# Shaping a helical minibinder against a bacterial glyoxalase

The target is a bacterial glyoxalase, or possibly one domain of it. The site runs along one of its helices, across the following loop and strand, and over to its C-terminal tail.

Target sequence: MRRIHIALGVRSLADSIADYTQRLAAQPHVIVPDQYALWRTDTVNFSIRQIPAGEAPALRHLGWEDDAASAFSETRDCNGIVWEEFGPEQQLQEILGLWPDAQIKR

Starting minibinder, 90 residues: SLAEYFQWIDNSFKYAAKNARRKRALKRLYKNHMREMKEIEDELGEDDEELLRMIEELQRIFKKIFEKELKEHEERARRSGGSGSEDDDR

Predicted starting complex, target first:
Amino acid sequence: MRRIHIALGVRSLADSIADYTQRLAAQPHVIVPDQYALWRTDTVNFSIRQIPAGEAPALRHLGWEDDAASAFSETRDCNGIVWEEFGPEQQLQEILGLWPDAQIKR
Amino acid sequence: SLAEYFQWIDNSFKYAAKNARRKRALKRLYKNHMREMKEIEDELGEDDEELLRMIEELQRIFKKIFEKELKEHEERARRSGGSGSEDDDR
């Protein structure tokens, strides 16, 4: 099973949670207050990270969440966009490593 | 379980409502959460008394928090000479 991974930088985490919860018709799977949120649906692994004040919202990277991935990896495409590949557990371990107080939906 | 989902919804709503920067985002959050609670309530049978009580309690909490945060947004808009649309979320 694979999900397309999309990672954005956003100005307001809370405002974006309101917007993307509606657009994705799903509650976040992970929330790190004022820093990060993640949605996982059947087809999409969608994450946002709150950016420093004054910076413009942007695409951070793309990727694949893949049950078959045994390690985190990344490459660059012909347009310079990063594509990550990871398994669901590897993503959760990275999140908890960065933010041990992450709130994760059971 | 549905009870665990309700705890998650409560935590998520409280964070987002208290930290929403735009009034439109706060209203969207409230509308969506109340609609979801209503939909779950409509799907439950009368034998789910405990779950129905949890839904009613969440709806009261969401309304109380929403009204408080909305009032604060409107007061800030008045003090700053609020001339912008409340739907400005671009």

The target helix presents a small nonpolar surface made of Ala14, Ile17 and Ala18, bordered by Asp15, Asp19, Thr21 and Gln22. Beside it, target Pro28, His29 and Ile31 form a patch with tail residues Gln103, Ile104 and Lys105. From here on, target residues are always labeled as such, and all others belong to the binder.

In the starting design, the first helix lays Trp8 on the strand-and-tail patch and Tyr15 near target Pro33 and Asp34. The loop after it offers the backbones of Arg21 and Arg22 to target Asp15, and the second helix follows the target helix toward target Gln27.

All structures here are predictions, and designs are ranked by a computational score, not by experiment. Each variant is built on the best design so far and compared with it. Close-ups show the old side chain in gray, the new one in orange and target residues in blue.

## The connecting loop and its flanking helices

Changing Arg21 to lysine, Asn32 to glutamine and Glu36 to methionine ranked far worse. Arg21 had packed on target Ser12 and hydrogen-bonded to target Asp15 and the backbone of target Arg11. On the second helix, Glu36 had hydrogen-bonded to target Gln27, while Asn32 barely reached the surface. The variant had no confident pose, so it is unclear which substitution mattered.

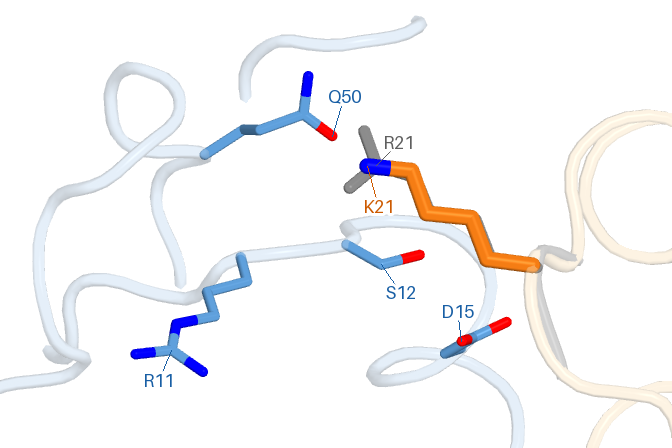
Arg21 to lysine, with target Arg11, Ser12, Asp15 and Gln50. Throughout, dashed lines are the polar contacts of just the one model drawn; some don't hold up in repeat predictions, and the text doesn't count them.

Replacing Trp8 with methionine and Tyr15 with alanine ranked far worse, again without a confident pose. Trp8 had covered the strand-and-tail patch and hydrogen-bonded to the backbone of target Pro28. Tyr15 had packed on target Leu13, Ala14, Ile17 and Pro33 and hydrogen-bonded to target Asp34. Removing both rings probably left the first helix too little surface to settle on the target.

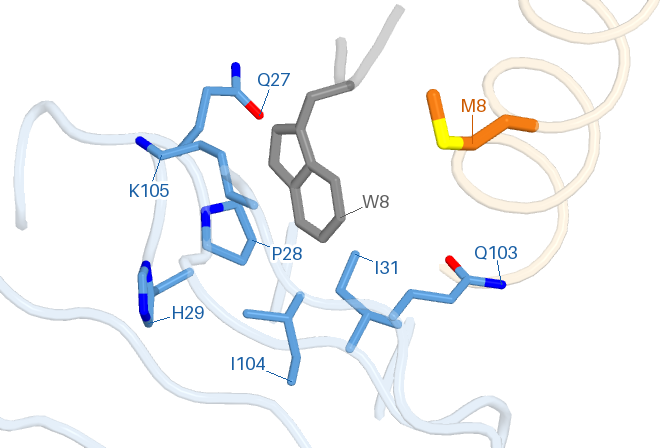
Trp8 to methionine, laid onto the earlier design's pose beside the target's strand-and-tail patch.

Changing Arg28 to leucine, on the second helix, ranked better. Arginine had packed on target Ala18, Asp19 and Gln22, making a salt bridge to the aspartate and a hydrogen bond to the glutamine. Leucine kept only the packing on target Ala18 and Gln22. Exposed polar interactions compete with water and restrain a flexible side chain, so a compact nonpolar group over the alanine's methyl may be the better trade.

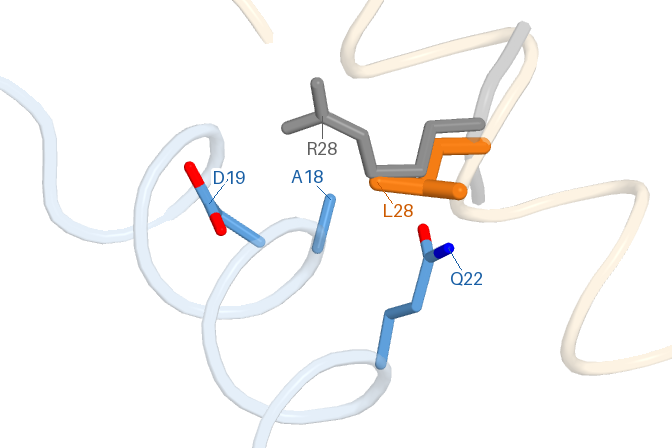
Arg28 to leucine, with target Ala18, Asp19 and Gln22.

Substituting serine for Arg21 and tyrosine for His33 ranked worse. Ser21 kept the backbone hydrogen bond to target Asp15 and added a side-chain one, but no longer packed on target Ser12. Tyr33 packed on and hydrogen-bonded to target Gln27, which histidine had only brushed. Meanwhile, Arg22 lost its backbone hydrogen bond to target Asp15, suggesting that a disturbed loop outweighed the new contacts.

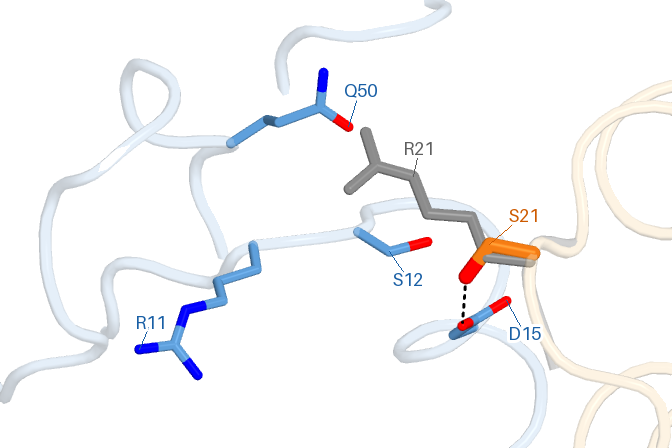
Arg21 to serine, with target Arg11, Ser12, Asp15 and Gln50.

## The strand-and-tail patch

Changing Trp8 to phenylalanine and Glu39 to arginine ranked far better. The smaller ring still packed on target Pro28, Ile31 and the tail, exchanging target Gln27 for target His29. Along the second helix, Asn32 now hydrogen-bonded to the backbone of target Ala18 and packed on target Thr21, while Glu36 went from hydrogen bonding to packing on target Gln27. Phenylalanine may let both helices seat more comfortably. Position 39 made no steady contact before or after, but its charge reversal could also have contributed.

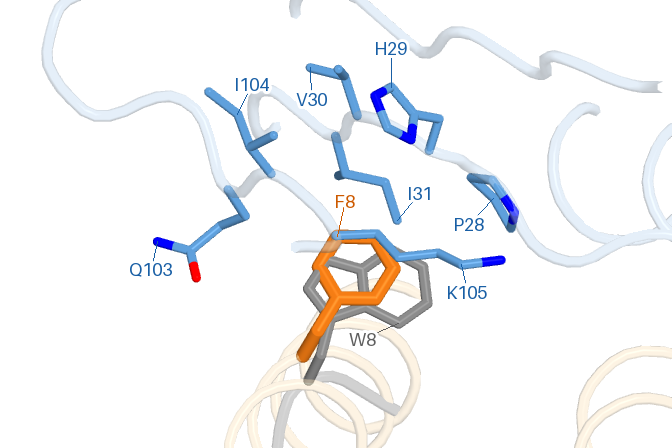
Trp8 to phenylalanine, with target Pro28 through Ile31 and Gln103 through Lys105.

Replacing Phe8 with methionine alone ranked worse. Methionine touched target His29, Val30 and Lys105 but gave up target Pro28, Ile31, Gln103 and Ile104, and Ile9 came off target Gln27. New packing by Tyr15 on target Ala14 and Asn32 on target Gln22 did not compensate. Being nonpolar seems insufficient here, since a broad, rigid ring spans strand and tail more fully than a narrow, flexible chain.

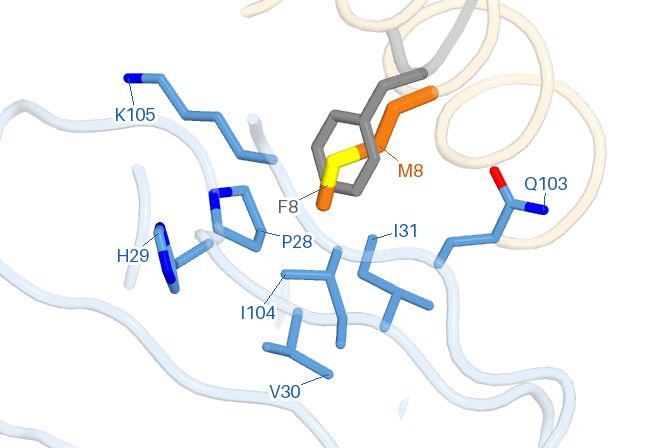
Phe8 to methionine, with target Pro28 through Ile31 and Gln103 through Lys105.

## Along the binder's first helix

Changing Tyr15 to valine and Asn32 to histidine ranked far worse and left no confident pose. Tyr15 had packed on target Leu13, Pro33 and Asp34, hydrogen-bonding to both the backbone and side chain of that aspartate. Valine lacks the reach and the hydroxyl, and is less suited to a helix. Histidine may also fit poorly where Asn32 met target Ala18 and Thr21, so either edit could be responsible.

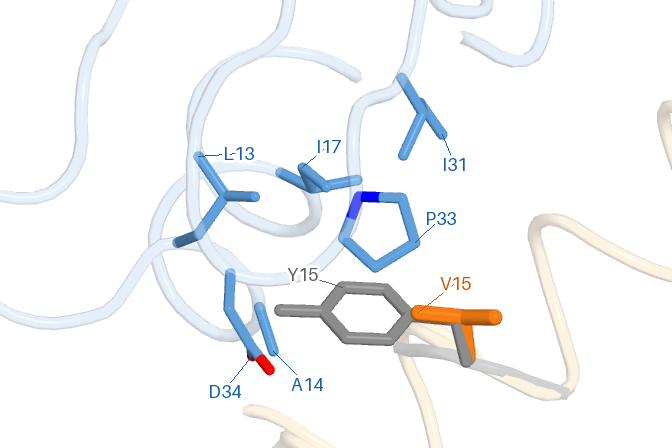
Tyr15 to valine, laid onto the earlier design's pose, with target Leu13, Ala14, Ile17, Ile31, Pro33 and Asp34.

Substituting arginine for Ala16 and asparagine for His33 ranked far worse, also with no confident pose. The original residues barely touched target Ala14 and Gln27, respectively, so lost contacts explain little. One possibility is that a long, charged arginine cannot be accommodated against the nonpolar face of the target helix.

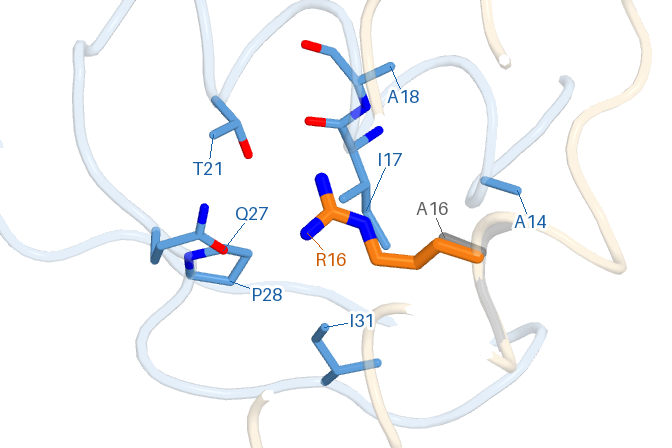
Ala16 to arginine, laid onto the earlier design's pose, with target Ala14, Ile17, Ala18, Thr21, Gln27, Pro28 and Ile31.

Changing Phe8 to aspartate and Arg22 to histidine ranked far worse. The binder took a different pose, in which Asp8 had no steady contact. Position 22, previously against target Asp15, only grazed target Glu74. A short carboxylate is costly to bury and a poor substitute for a ring, though the loop edit may share responsibility.

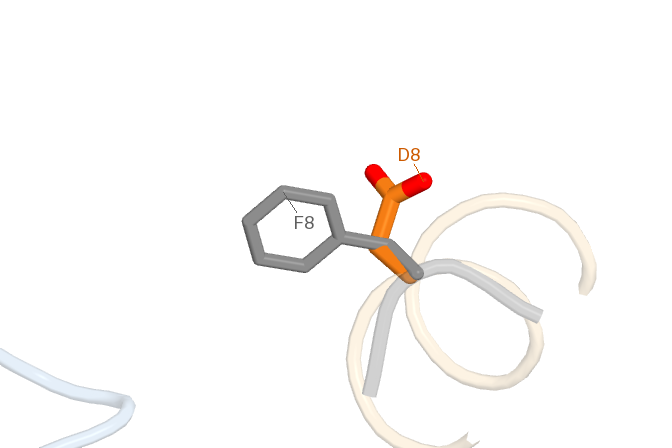
Phe8 to aspartate, with the old binder laid onto the new pose and no target residue close enough to draw.

## The face of the target helix

Replacing Ile9 and Ala16 with leucines and Leu29 with alanine ranked better. Leu9 packed on target Gln27 as isoleucine had. Leu16 packed on target Ala14 and Ile17, where alanine had scarcely reached, while Ala29 largely withdrew from target Ala18. Tyr15 gained packing on target Ala14, and target Gln103 picked up packing from Asn11 and a hydrogen bond from the Phe8 backbone. Moving bulk from the second helix to the first plausibly improved the fit, but none of these edits was tested alone.

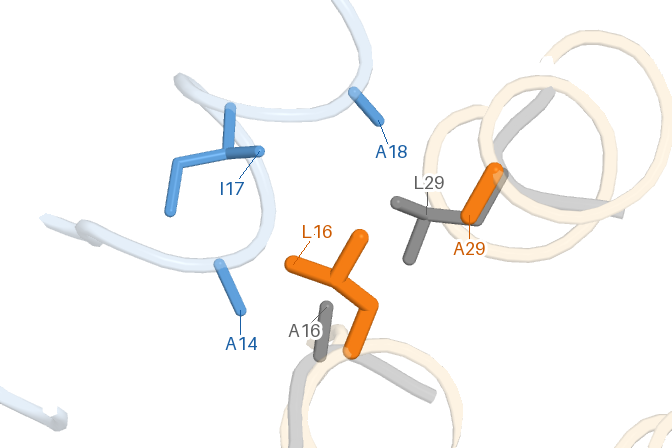
Ala16 to leucine and Leu29 to alanine, with target Ala14, Ile17 and Ala18.

Changing Ser1 to aspartate, Ala20 to leucine and Leu28 to proline ranked far worse, with no confident pose. Ser1 and Ala20 had only marginal contacts, whereas Leu28 had rested on target Ala18 and Gln22. Proline is the likeliest cause because it lacks the backbone NH that a helix needs, although added bulk in the loop at position 20 could also interfere.

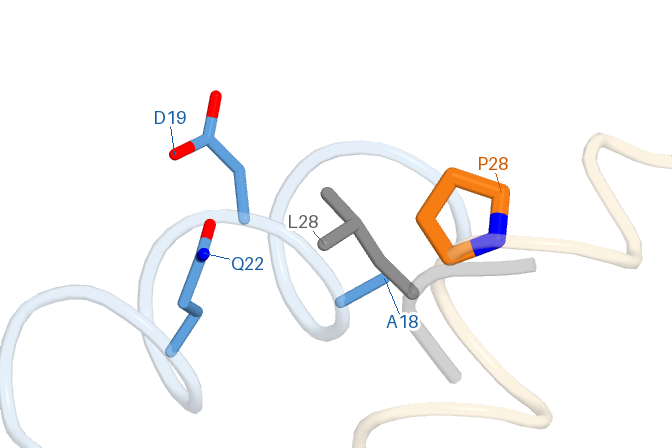
Leu28 to proline, laid onto the earlier design's pose, with target Ala18, Asp19 and Gln22.

Replacing Ser12 with histidine, on the first helix, ranked worse. Serine had barely touched the target, while histidine packed on target Ile17, Pro28 and Ile31 and hydrogen-bonded to target Gln27. However, Phe8 lost its backbone hydrogen bond to target Gln103, and Asn11 lost its packing there. The ring may wedge the helix away from the tail or bury polar atoms unfavorably, so a sparsely contacting residue need not mark useful empty space.

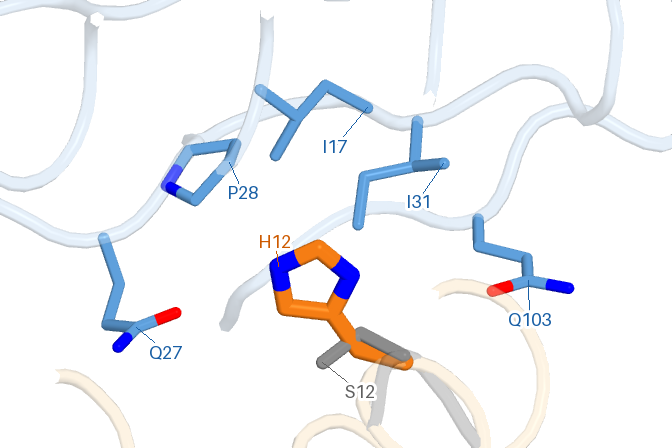
Ser12 to histidine, with target Ile17, Gln27, Pro28, Ile31 and Gln103.

Changing Tyr5 to phenylalanine and Leu28 to lysine ranked worse. Phe5 still packed on target Lys105, and Lys28 retained target Ala18 and Gln22 while adding a salt bridge to target Asp19. Elsewhere, Asn11 left target Gln103, Arg21 left target Ser12, and Arg22 lost its salt bridge to target Asp15. The edits cannot be separated, but the result agrees with the earlier preference for leucine over arginine at position 28.

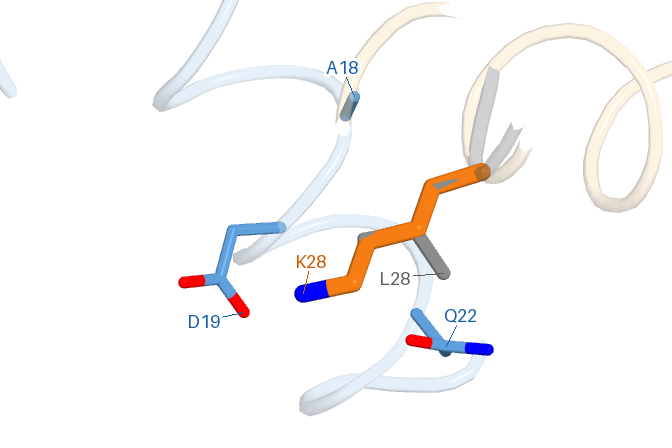
Leu28 to lysine, with target Ala18, Asp19 and Gln22.

Substituting isoleucine for Leu16 and histidine for Ala25 ranked about the same, leaving the running best in place. Ile16 covered target Ala14 and Ile17 as leucine had. His25, on the second helix, kept alanine's contact with target Asp15 and extended to target Ala18. That addition may have been offset by Arg22 losing its hydrogen bond and salt bridge to target Asp15, and Phe8 its hydrogen bond to target Gln103.

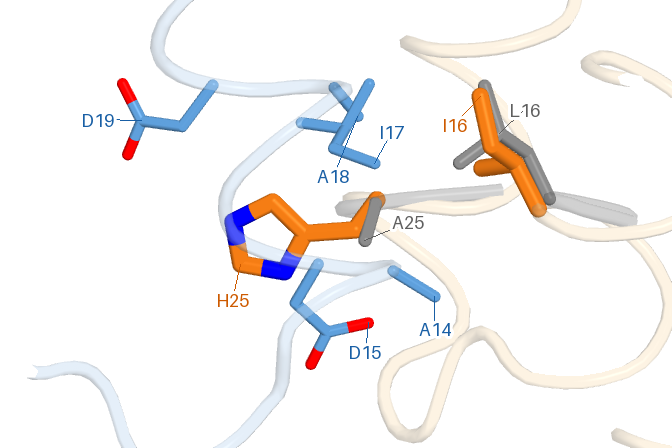
Leu16 to isoleucine and Ala25 to histidine, with target Ala14, Asp15, Ile17, Ala18 and Asp19.

## Beside the target's tail

Changing Asn11 to leucine and Asp47 to serine ranked about the same and was not carried forward. Leu11 only grazed target Gln103, where asparagine had packed, and loop position 47 had no steady contact in either form. The Phe8 hydrogen bond to target Gln103 and the Arg22 salt bridge to target Asp15 disappeared, suggesting that neither weighs heavily in the ranking.

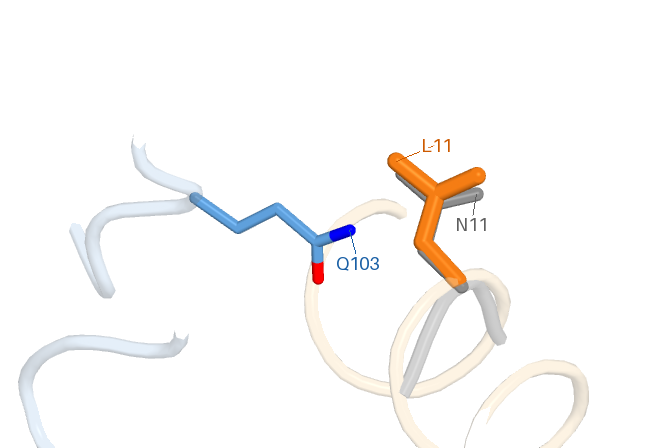
Asn11 to leucine, with target Gln103.

Replacing Gln7 with glutamate ranked about the same, so glutamine stayed. Neither side chain made steady contact from this spot on the first helix, which probably explains why the charge was tolerated. The same Phe8 hydrogen bond and Arg22 salt bridge vanished, along with Asn11's packing on target Gln103, further evidence that these contacts are dispensable.

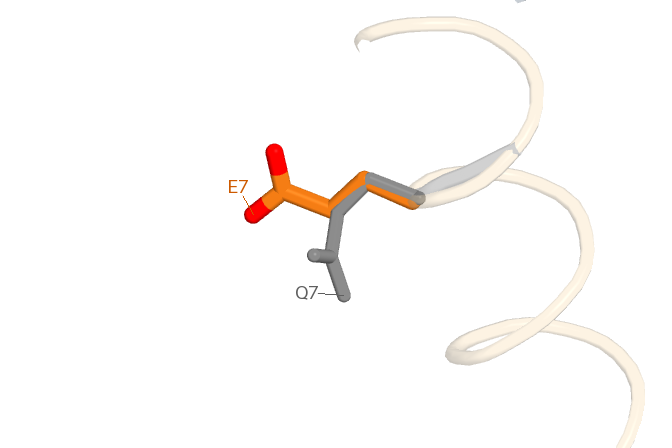
Gln7 to glutamate, with no target residue close enough to draw.

Changing Phe8 to threonine and Leu16 to methionine ranked far worse and gave no confident pose. Phe8 had packed on target Ile31 and the tail, and Leu16 on target Ala14 and Ile17. A small, polar threonine probably cannot cover the ring's patch, in keeping with the other nonaromatic replacements there, though Met16 may have added to the drop.

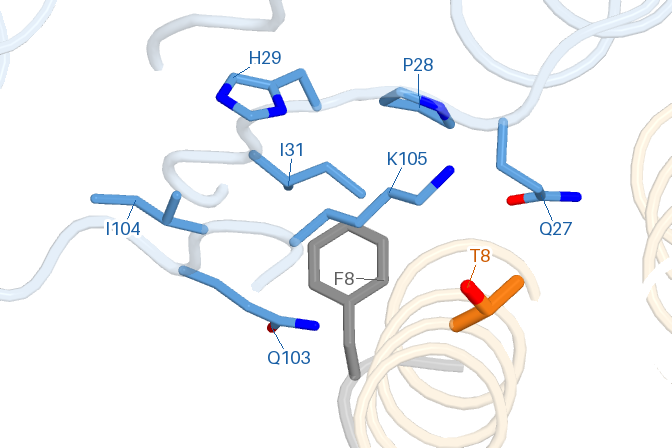
Phe8 to threonine, laid onto the earlier design's pose beside the target's strand-and-tail patch.

## The interface as a whole

The best design overall differs from the start by Phe8, Leu9, Leu16, Leu28, Ala29 and Arg39. It ranked far better than the starting design, and its interface is confidently predicted.

Final sequence: SLAEYFQFLDNSFKYLAKNARRKRALKLAYKNHMREMKRIEDELGEDDEELLRMIEELQRIFKKIFEKELKEHEERARRSGGSGSEDDDR

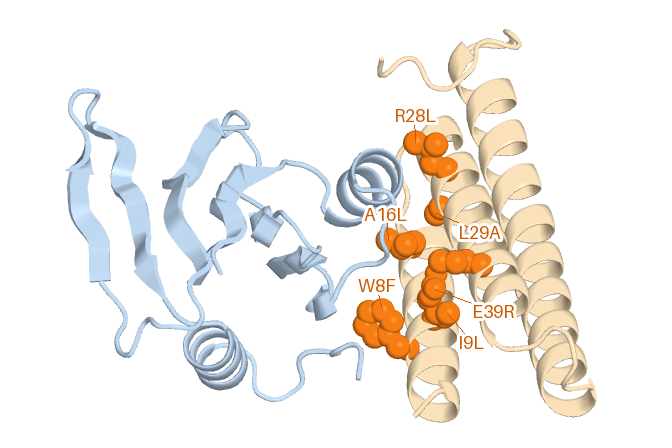
The final complex, with the target pale blue, the binder pale orange and side chains that differ from the start as orange spheres.

The predictions favor a first helix with an aromatic ring at position 8, bridging target Ile31 and the tail. Phenylalanine filled that role in the highest-ranked designs, and every variant without a ring there ranked lower. Tyr15 combines packing with hydrogen bonds to target Asp34 and looks worth keeping, although it was only replaced alongside other edits. Leucine or isoleucine at position 16 suits target Ala14 and Ile17, at least with alanine at position 29. Tyr5 and Leu9 supply packing at the edges.

Beyond that helix, the favored arrangement keeps the backbones of Arg21 and Arg22 against target Asp15, a leucine at position 28 over target Ala18 and Gln22, and Asn32 within hydrogen-bonding reach of the target helix's backbone. Positions 7, 11 and 47 tolerated the substitutions tried.

The rankings argue against histidine's bulk at position 12 and against trading Leu28 for a salt bridge to target Asp19. Less directly, they discourage arginine at position 16, proline in the second helix and changes to the connecting loop. On this surface, the predictions favor well-fitted aromatic and aliphatic packing over extra polar contacts.